# Nanobody variants against ribosomal protein uL18

The target was large ribosomal subunit protein uL18.

Target sequence: MIKKPTSNVARLRKHKRVRKKVFGTPERPRLNVYRSLTNIYAQVIDDTVGRTLVSASSLEKEIKSKLGYCGNKQAAREVGKLVAQRALANGIKRVVFDRGGYIYHGRVKELAEGAREAGLEF

Starting nanobody, numbered sequentially along the chain: QVQLVETGGGLVQAGGSLRLSCATSGFDFRYYRMGWYRQAPGKERELVASITSYGSTKYADSVKGRFTISRDNAKNTISLEMNSLKPDDTAVYYCNIVQGYYSSLDNWGQGTQVTVSS

All structures and binding effects described here were computed, and none was measured.

(1) The first candidate carried R33P/S53L/Y54F/T57A and was predicted to bind far worse than the starting design. Originally, R33 in the binder's CDR1 made a backbone-to-backbone hydrogen bond with target A89. In CDR2, S53 hydrogen-bonded to target N90, Y54 made a backbone hydrogen bond to target R51 and lay against L53, N90 and I92, and T57 had no lasting contact. The model could not place the variant reliably. Proline lacks a backbone NH and leucine lacks a hydroxyl, so lost hydrogen bonds were a plausible cause, but no single swap could be blamed.

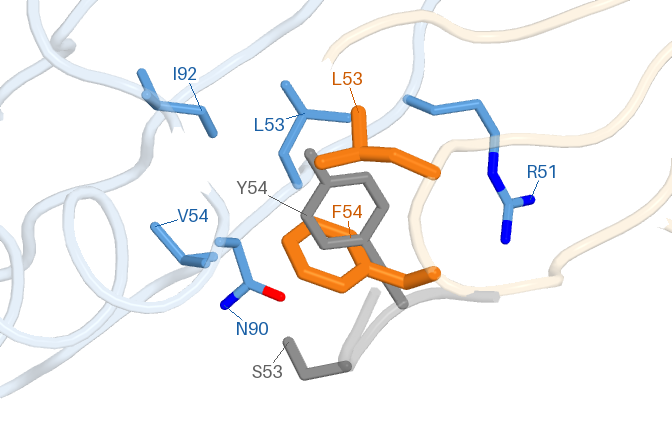
Y54F and S53L near target R51, L53, N90 and I92, with old side chains in gray, new ones in orange and target residues in blue. These views use one predicted model apiece and draw its polar contacts as dashes; the text counts only contacts that most of the models share.

(2) With R33N alone, predicted affinity fell steeply. The binder's arginine had rested against target N90 while its backbone bonded to A89, and the variant had no dependable binding mode. Asparagine can form the same backbone bond, which suggested that the length or positive charge of the side chain mattered.

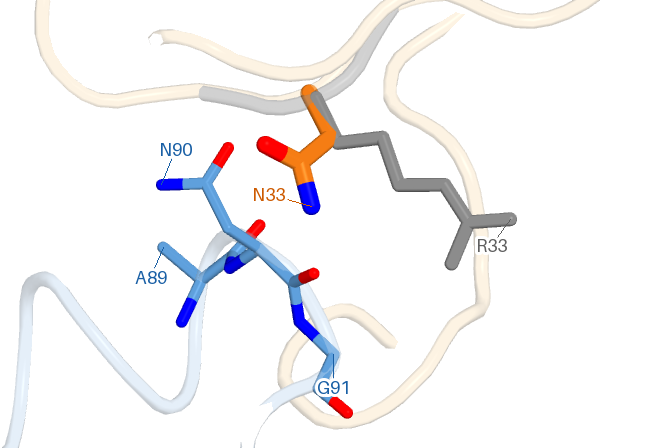
R33N laid onto the earlier design's pose, beside target A89, N90 and G91.

(3) Y101F, in CDR3, left predicted affinity about the same and was not kept. The tyrosine had packed against target L88 and hydrogen-bonded to the backbone of A118. Phenylalanine, which has no hydroxyl, lost that bond but stayed on L88 and added contacts with target G91 and K93. The bond was apparently dispensable, or the new packing made up for it.

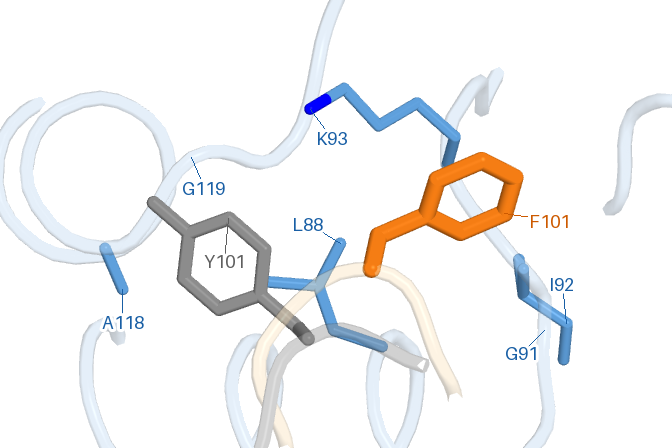
Y101F with target L88, G91, K93 and A118.

(4) The calculation strongly disfavored R33H/S53Y/Y54L/G55D. The first three swaps altered binder residues that gathered around target N90, and the fourth put an acid in place of a CDR2 glycine that only grazed target R51. No credible complex emerged. A large ring in place of S53 may have crowded the site, although the four effects could not be separated.

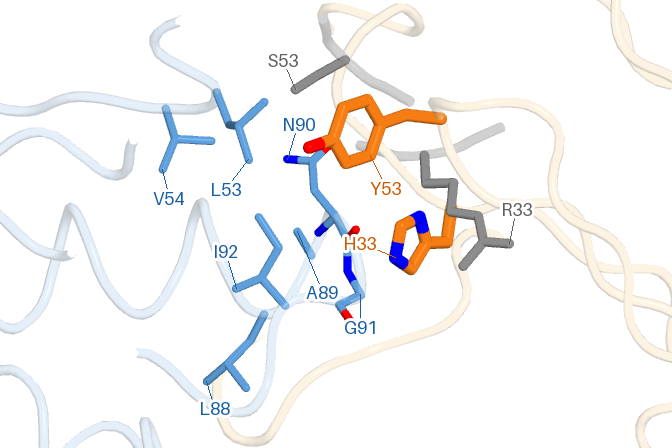
R33H and S53Y near target L53, V54, A89 and N90.

(5) S53D made the nanobody far less likely to bind, by the model. The binder's serine had formed two hydrogen bonds with target N90, one involving backbone, whereas the aspartate variant could not be positioned with confidence. Aspartate is larger, charged and unable to donate a hydrogen bond from its side chain, so it probably fitted poorly where a small hydroxyl had served.

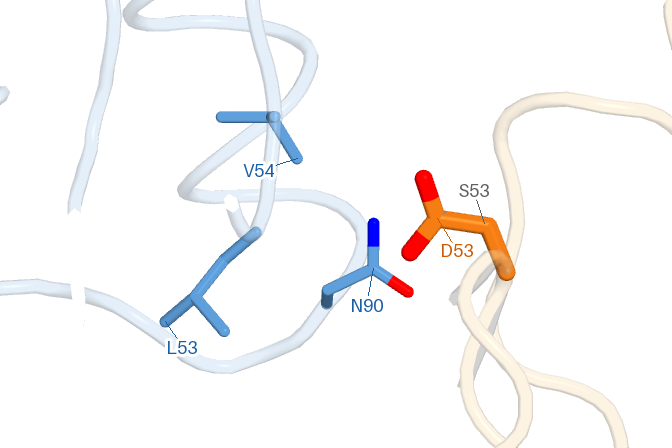
S53D laid onto the earlier design's pose, with target L53, V54 and N90.

(6) Y31N/R33Y/Y54H/Y102P was predicted to bind much worse. Besides changing binder positions 33 and 54, it removed the ring of Y31 from target R86 and that of Y102 from target Q85 and L88. The variant found no well-defined pose. Losing several broad packing surfaces at once could explain this, and proline may also have constrained CDR3.

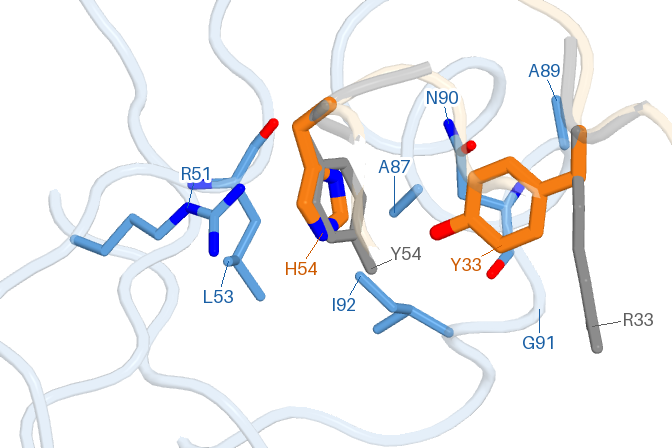
R33Y and Y54H laid onto the earlier design's pose, near target R51, L53, A89, N90 and I92.

(7) Predicted affinity dropped sharply with T52N. The binder's threonine, in CDR2, had packed against target N90, and the asparagine variant gave no trustworthy pose. Exchanging a compact, branched side chain for a longer amide may have disturbed this contact or the loop that carried S53 and Y54.

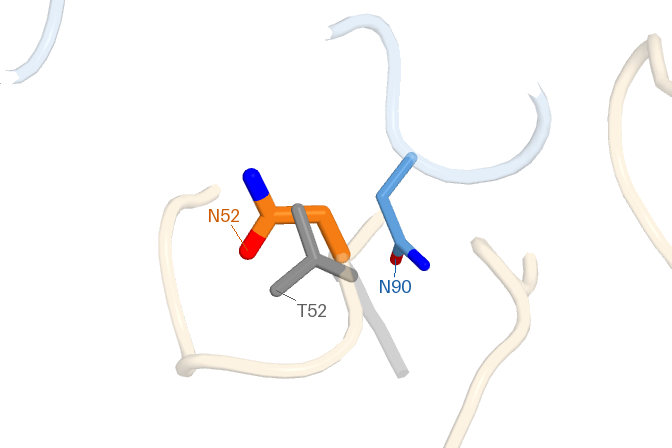
Binder swap T52N beside target N90.

(8) Y31W raised predicted affinity, and this candidate became the best design so far. The tyrosine had contacted only target R86. Tryptophan kept that contact, spread across target strand residues T52, L53, V54 and S55, and made a backbone hydrogen bond to N90. The binder shifted on the target, and in CDR3, Y101 left L88 and Y102 left Q85. The broad indole ring seemed to cover enough of the surface between strand and helix to outweigh those losses.

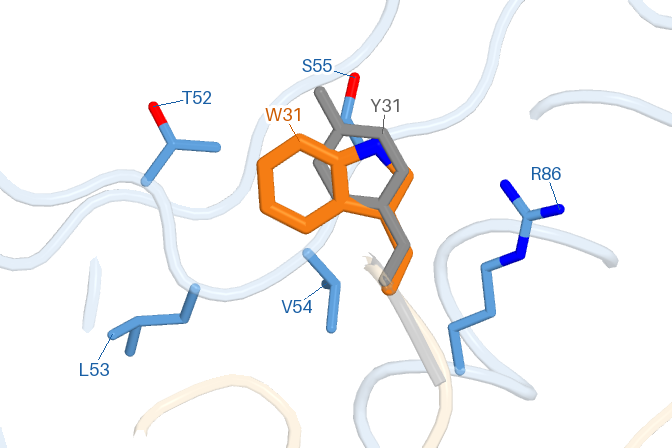
Y31W, with the old binder laid onto the new pose, against target T52, L53, V54, S55 and R86.

(9) Adding Y32V to the W31 design produced no clear change in predicted affinity, and the swap was dropped. In the shifted pose, the binder's Y32 in CDR1 had hydrogen-bonded to target E62 and leaned on R86. Valine merely brushed target A89 and N90, and binder R30 now lay close to the similarly charged R86. The tyrosine's contacts thus appeared to contribute little on balance.

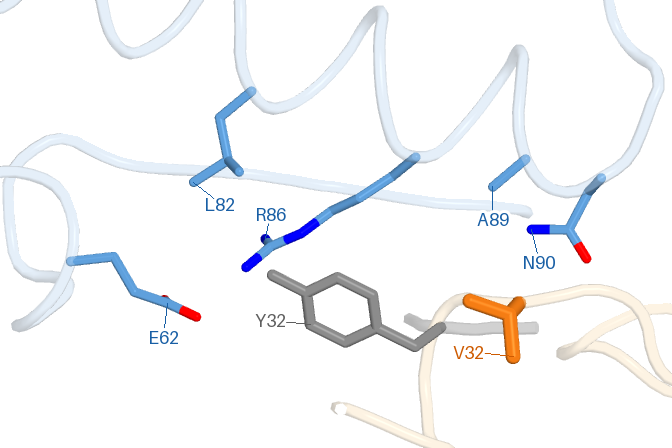
Y32V with target E62, R86, A89 and N90.

(10) W31V was heavily disfavored by the calculation. It removed the ring that had spanned target residues 52 to 55 and R86, and no reliable pose remained. Valine is hydrophobic but presumably too small to bridge that surface. Together with the gain from tyrosine to tryptophan, this pointed to a need for a large aromatic side chain at binder position 31.

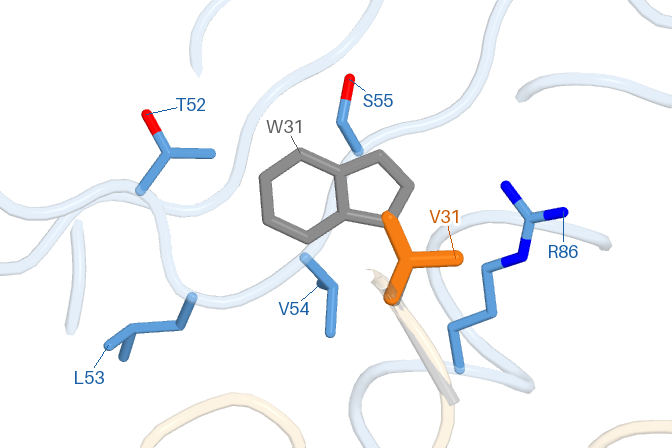
W31V laid onto the earlier design's pose, facing target T52, L53, V54, S55 and R86.

(11) The Y101W candidate was predicted to bind worse than the best design so far. The binder's Y101 had been lying against target E62, L82 and Q85, whereas tryptophan settled on L88 and K93. The pose moved, binder R33 lost its packing on target N90, and binder R30 approached the positive charge of target R86. The extra bulk may have gained its own contacts at the expense of the fit in CDR1.

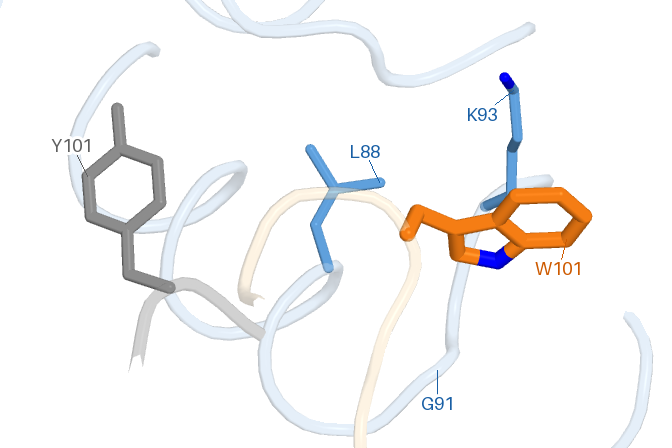
Y101W, with the old binder laid onto the new pose, near target L88, G91 and K93.

(12) T52S caused a large fall in predicted affinity. The binder's T52 only just reached target N90 in this design, yet removing a single methyl group left the model without a convincing complex. The contacts did not explain a loss of this size. One possibility was that the branched threonine helped to shape CDR2.

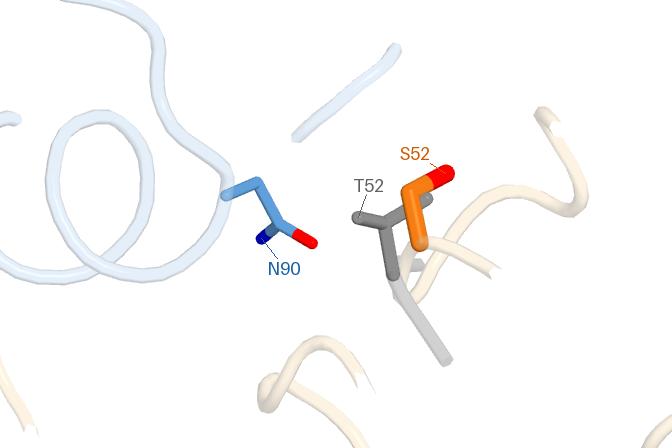
Binder swap T52S next to target N90.

(13) T52N, this time in the W31 background, was again far less likely to bind, by the model. Threonine's marginal contact with target N90 gave way to an unresolved pose. Both a smaller and a larger polar residue had now fared badly at binder position 52, consistent with a requirement for threonine's particular shape.

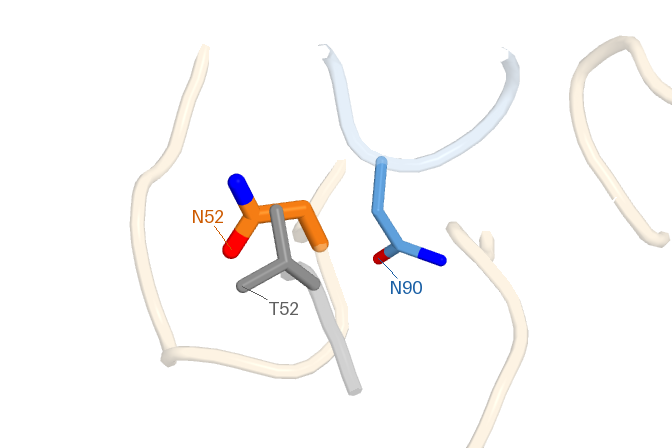
Binder swap T52N shown with target N90.

(14) With Y54D, the nanobody was predicted to bind far worse. The binder's tyrosine had packed on target L53 and N90 and hydrogen-bonded to the N90 backbone. The variant could not be placed with any certainty. A short, charged aspartate offers little surface to a leucine and cannot donate the hydroxyl's hydrogen bond, which probably accounted for the loss.

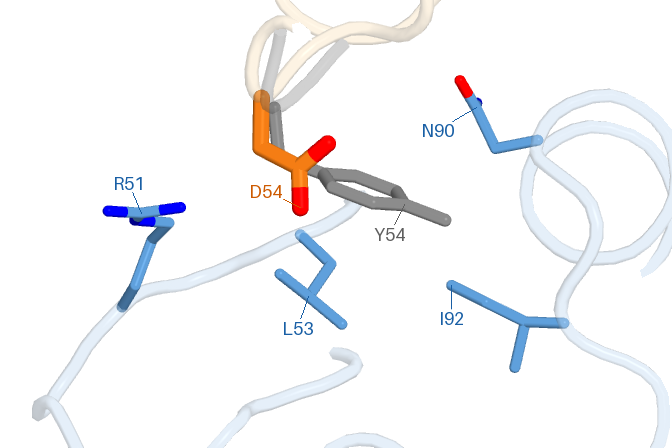
Y54D laid onto the earlier design's pose, near target R51, L53, N90 and I92.

(15) The calculation favored Y32Q, which joined W31 in the best design so far. Glutamine gave up the tyrosine's hydrogen bond to target E62 and its packing on R86, and made only light contact with A89 and N90. The pose shifted, returning binder Y101 to target L88 and Y102 to Q85. Valine had made similarly light contacts without a gain, so the benefit more likely came from the repositioning than from simply removing the ring.

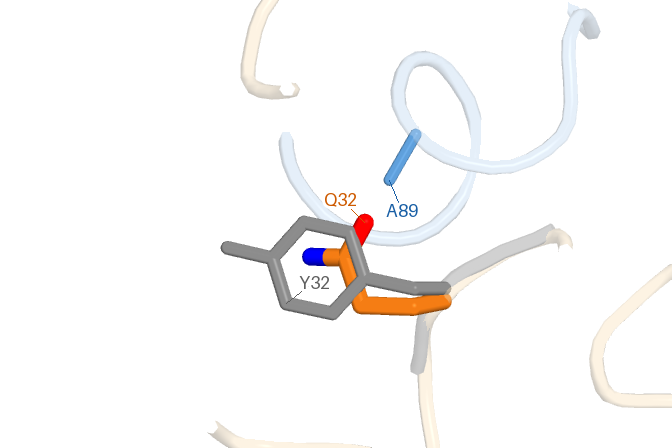
Y32Q, with the old binder laid onto the new pose, beside target A89.

(16) When S53D was made in the W31/Q32 design, predicted affinity fell steeply. The binder's serine had again held two hydrogen bonds with target N90, and the aspartate variant again lacked a dependable pose. The same result in two backgrounds supported the inference that this spot suited a small, neutral hydrogen-bonding residue.

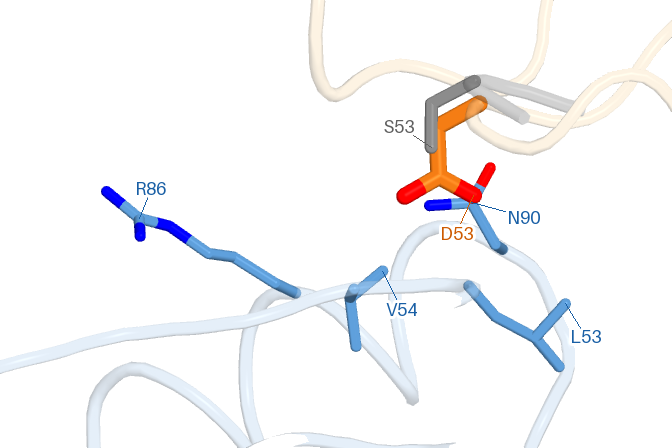
S53D laid onto the earlier design's pose, with target L53, V54, R86 and N90.

(17) R33K/T57I/V98A/Y101S was predicted to bind better, and all four swaps were carried forward. In the preceding design, binder R33 had only packed against target N90. K33 kept that packing and added backbone hydrogen bonds with A89 and N90, while binder Q32 gained a hydrogen bond to the A89 backbone. Position 57 stayed clear of the target, and A98 in CDR3 just reached A89, which valine had not steadily touched. S101 gave up the contact with target L88, and binder T52 and Y102 lost their packing on N90 and Q85. Closer bonding between CDR1 and the end of the target helix may have outweighed these losses, but the gain could not be assigned to one swap.

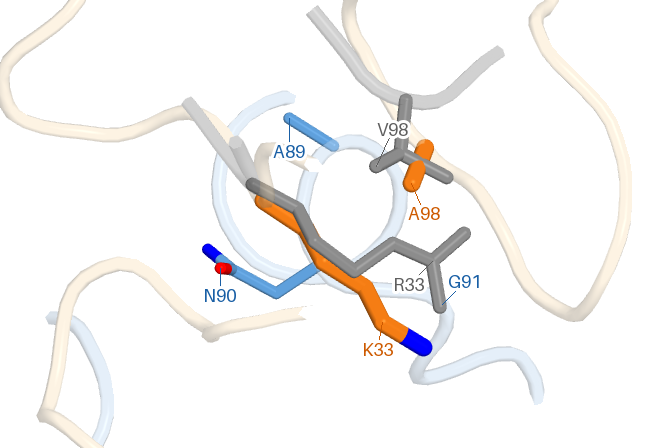
R33K and V98A near target A89, N90 and G91.

(18) R30Q/K33Y/T52Q/Y54L was much less likely to bind, by the model, and was not retained. R30Q removed a positive charge that had sat near target R86. The other swaps replaced the binder's K33 at A89 and N90, its T52 at the edge of N90, and its Y54 at R51, L53, N90 and I92. No reliable complex was found. Any relief of charge repulsion may have been masked by changes at three positions that had already proved sensitive.

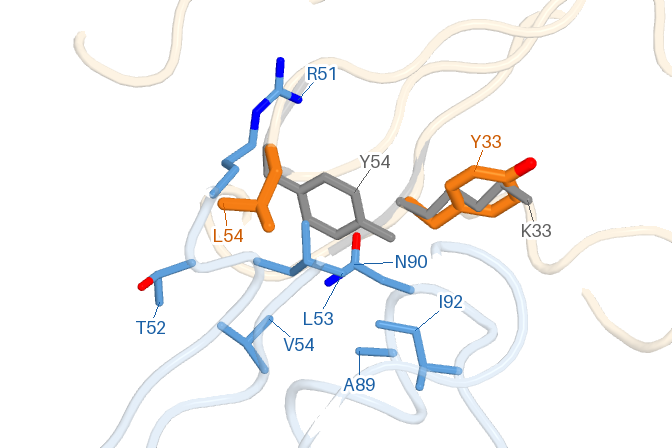
Y54L and K33Y laid onto the earlier design's pose, near target R51, L53, A89, N90 and I92.

The best design overall was candidate 17, which differed from the start by Y31W/Y32Q/R33K/T57I/V98A/Y101S. It was predicted to bind far better than the starting nanobody, and its modelled interface was of moderate confidence.

Final sequence: QVQLVETGGGLVQAGGSLRLSCATSGFDFRWQKMGWYRQAPGKERELVASITSYGSIKYADSVKGRFTISRDNAKNTISLEMNSLKPDDTAVYYCNIAQGSYSSLDNWGQGTQVTVSS

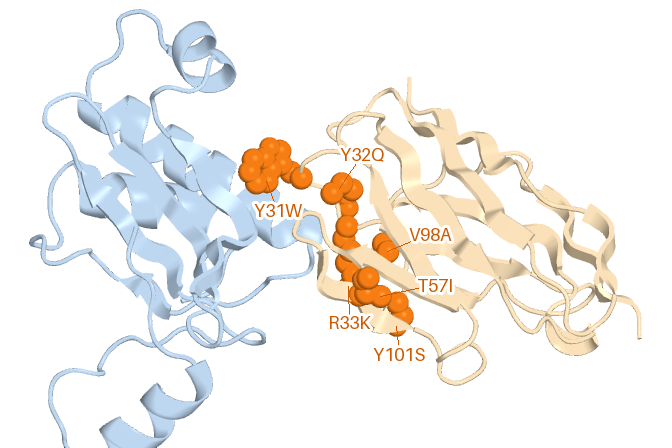
The final complex, with the target in pale blue, the binder in pale orange and side chains that differ from the start as orange spheres.

The predictions favored a binder that gripped the helix end at target A89 and N90 with hydrogen bonds and covered the neighboring strand with aromatic rings. In CDR1, this meant tryptophan at 31 against target V54 and R86, glutamine at 32 bonding to the A89 backbone, and a long, positively charged residue at 33 along N90. In CDR2, it meant serine at 53 bonding to N90 and tyrosine at 54 over target L53 and I92. Threonine was preferred at binder position 52 despite its slight contact, while the best design needed no ring at 101.

The swaps to avoid, by the calculation, were valine at binder position 31, asparagine at 33, serine or asparagine at 52, aspartate at 53 or 54, and, less severely, tryptophan at 101. Binder R30 remained close to the like charge of target R86, but it was never changed alone, so the value of removing it stayed unknown.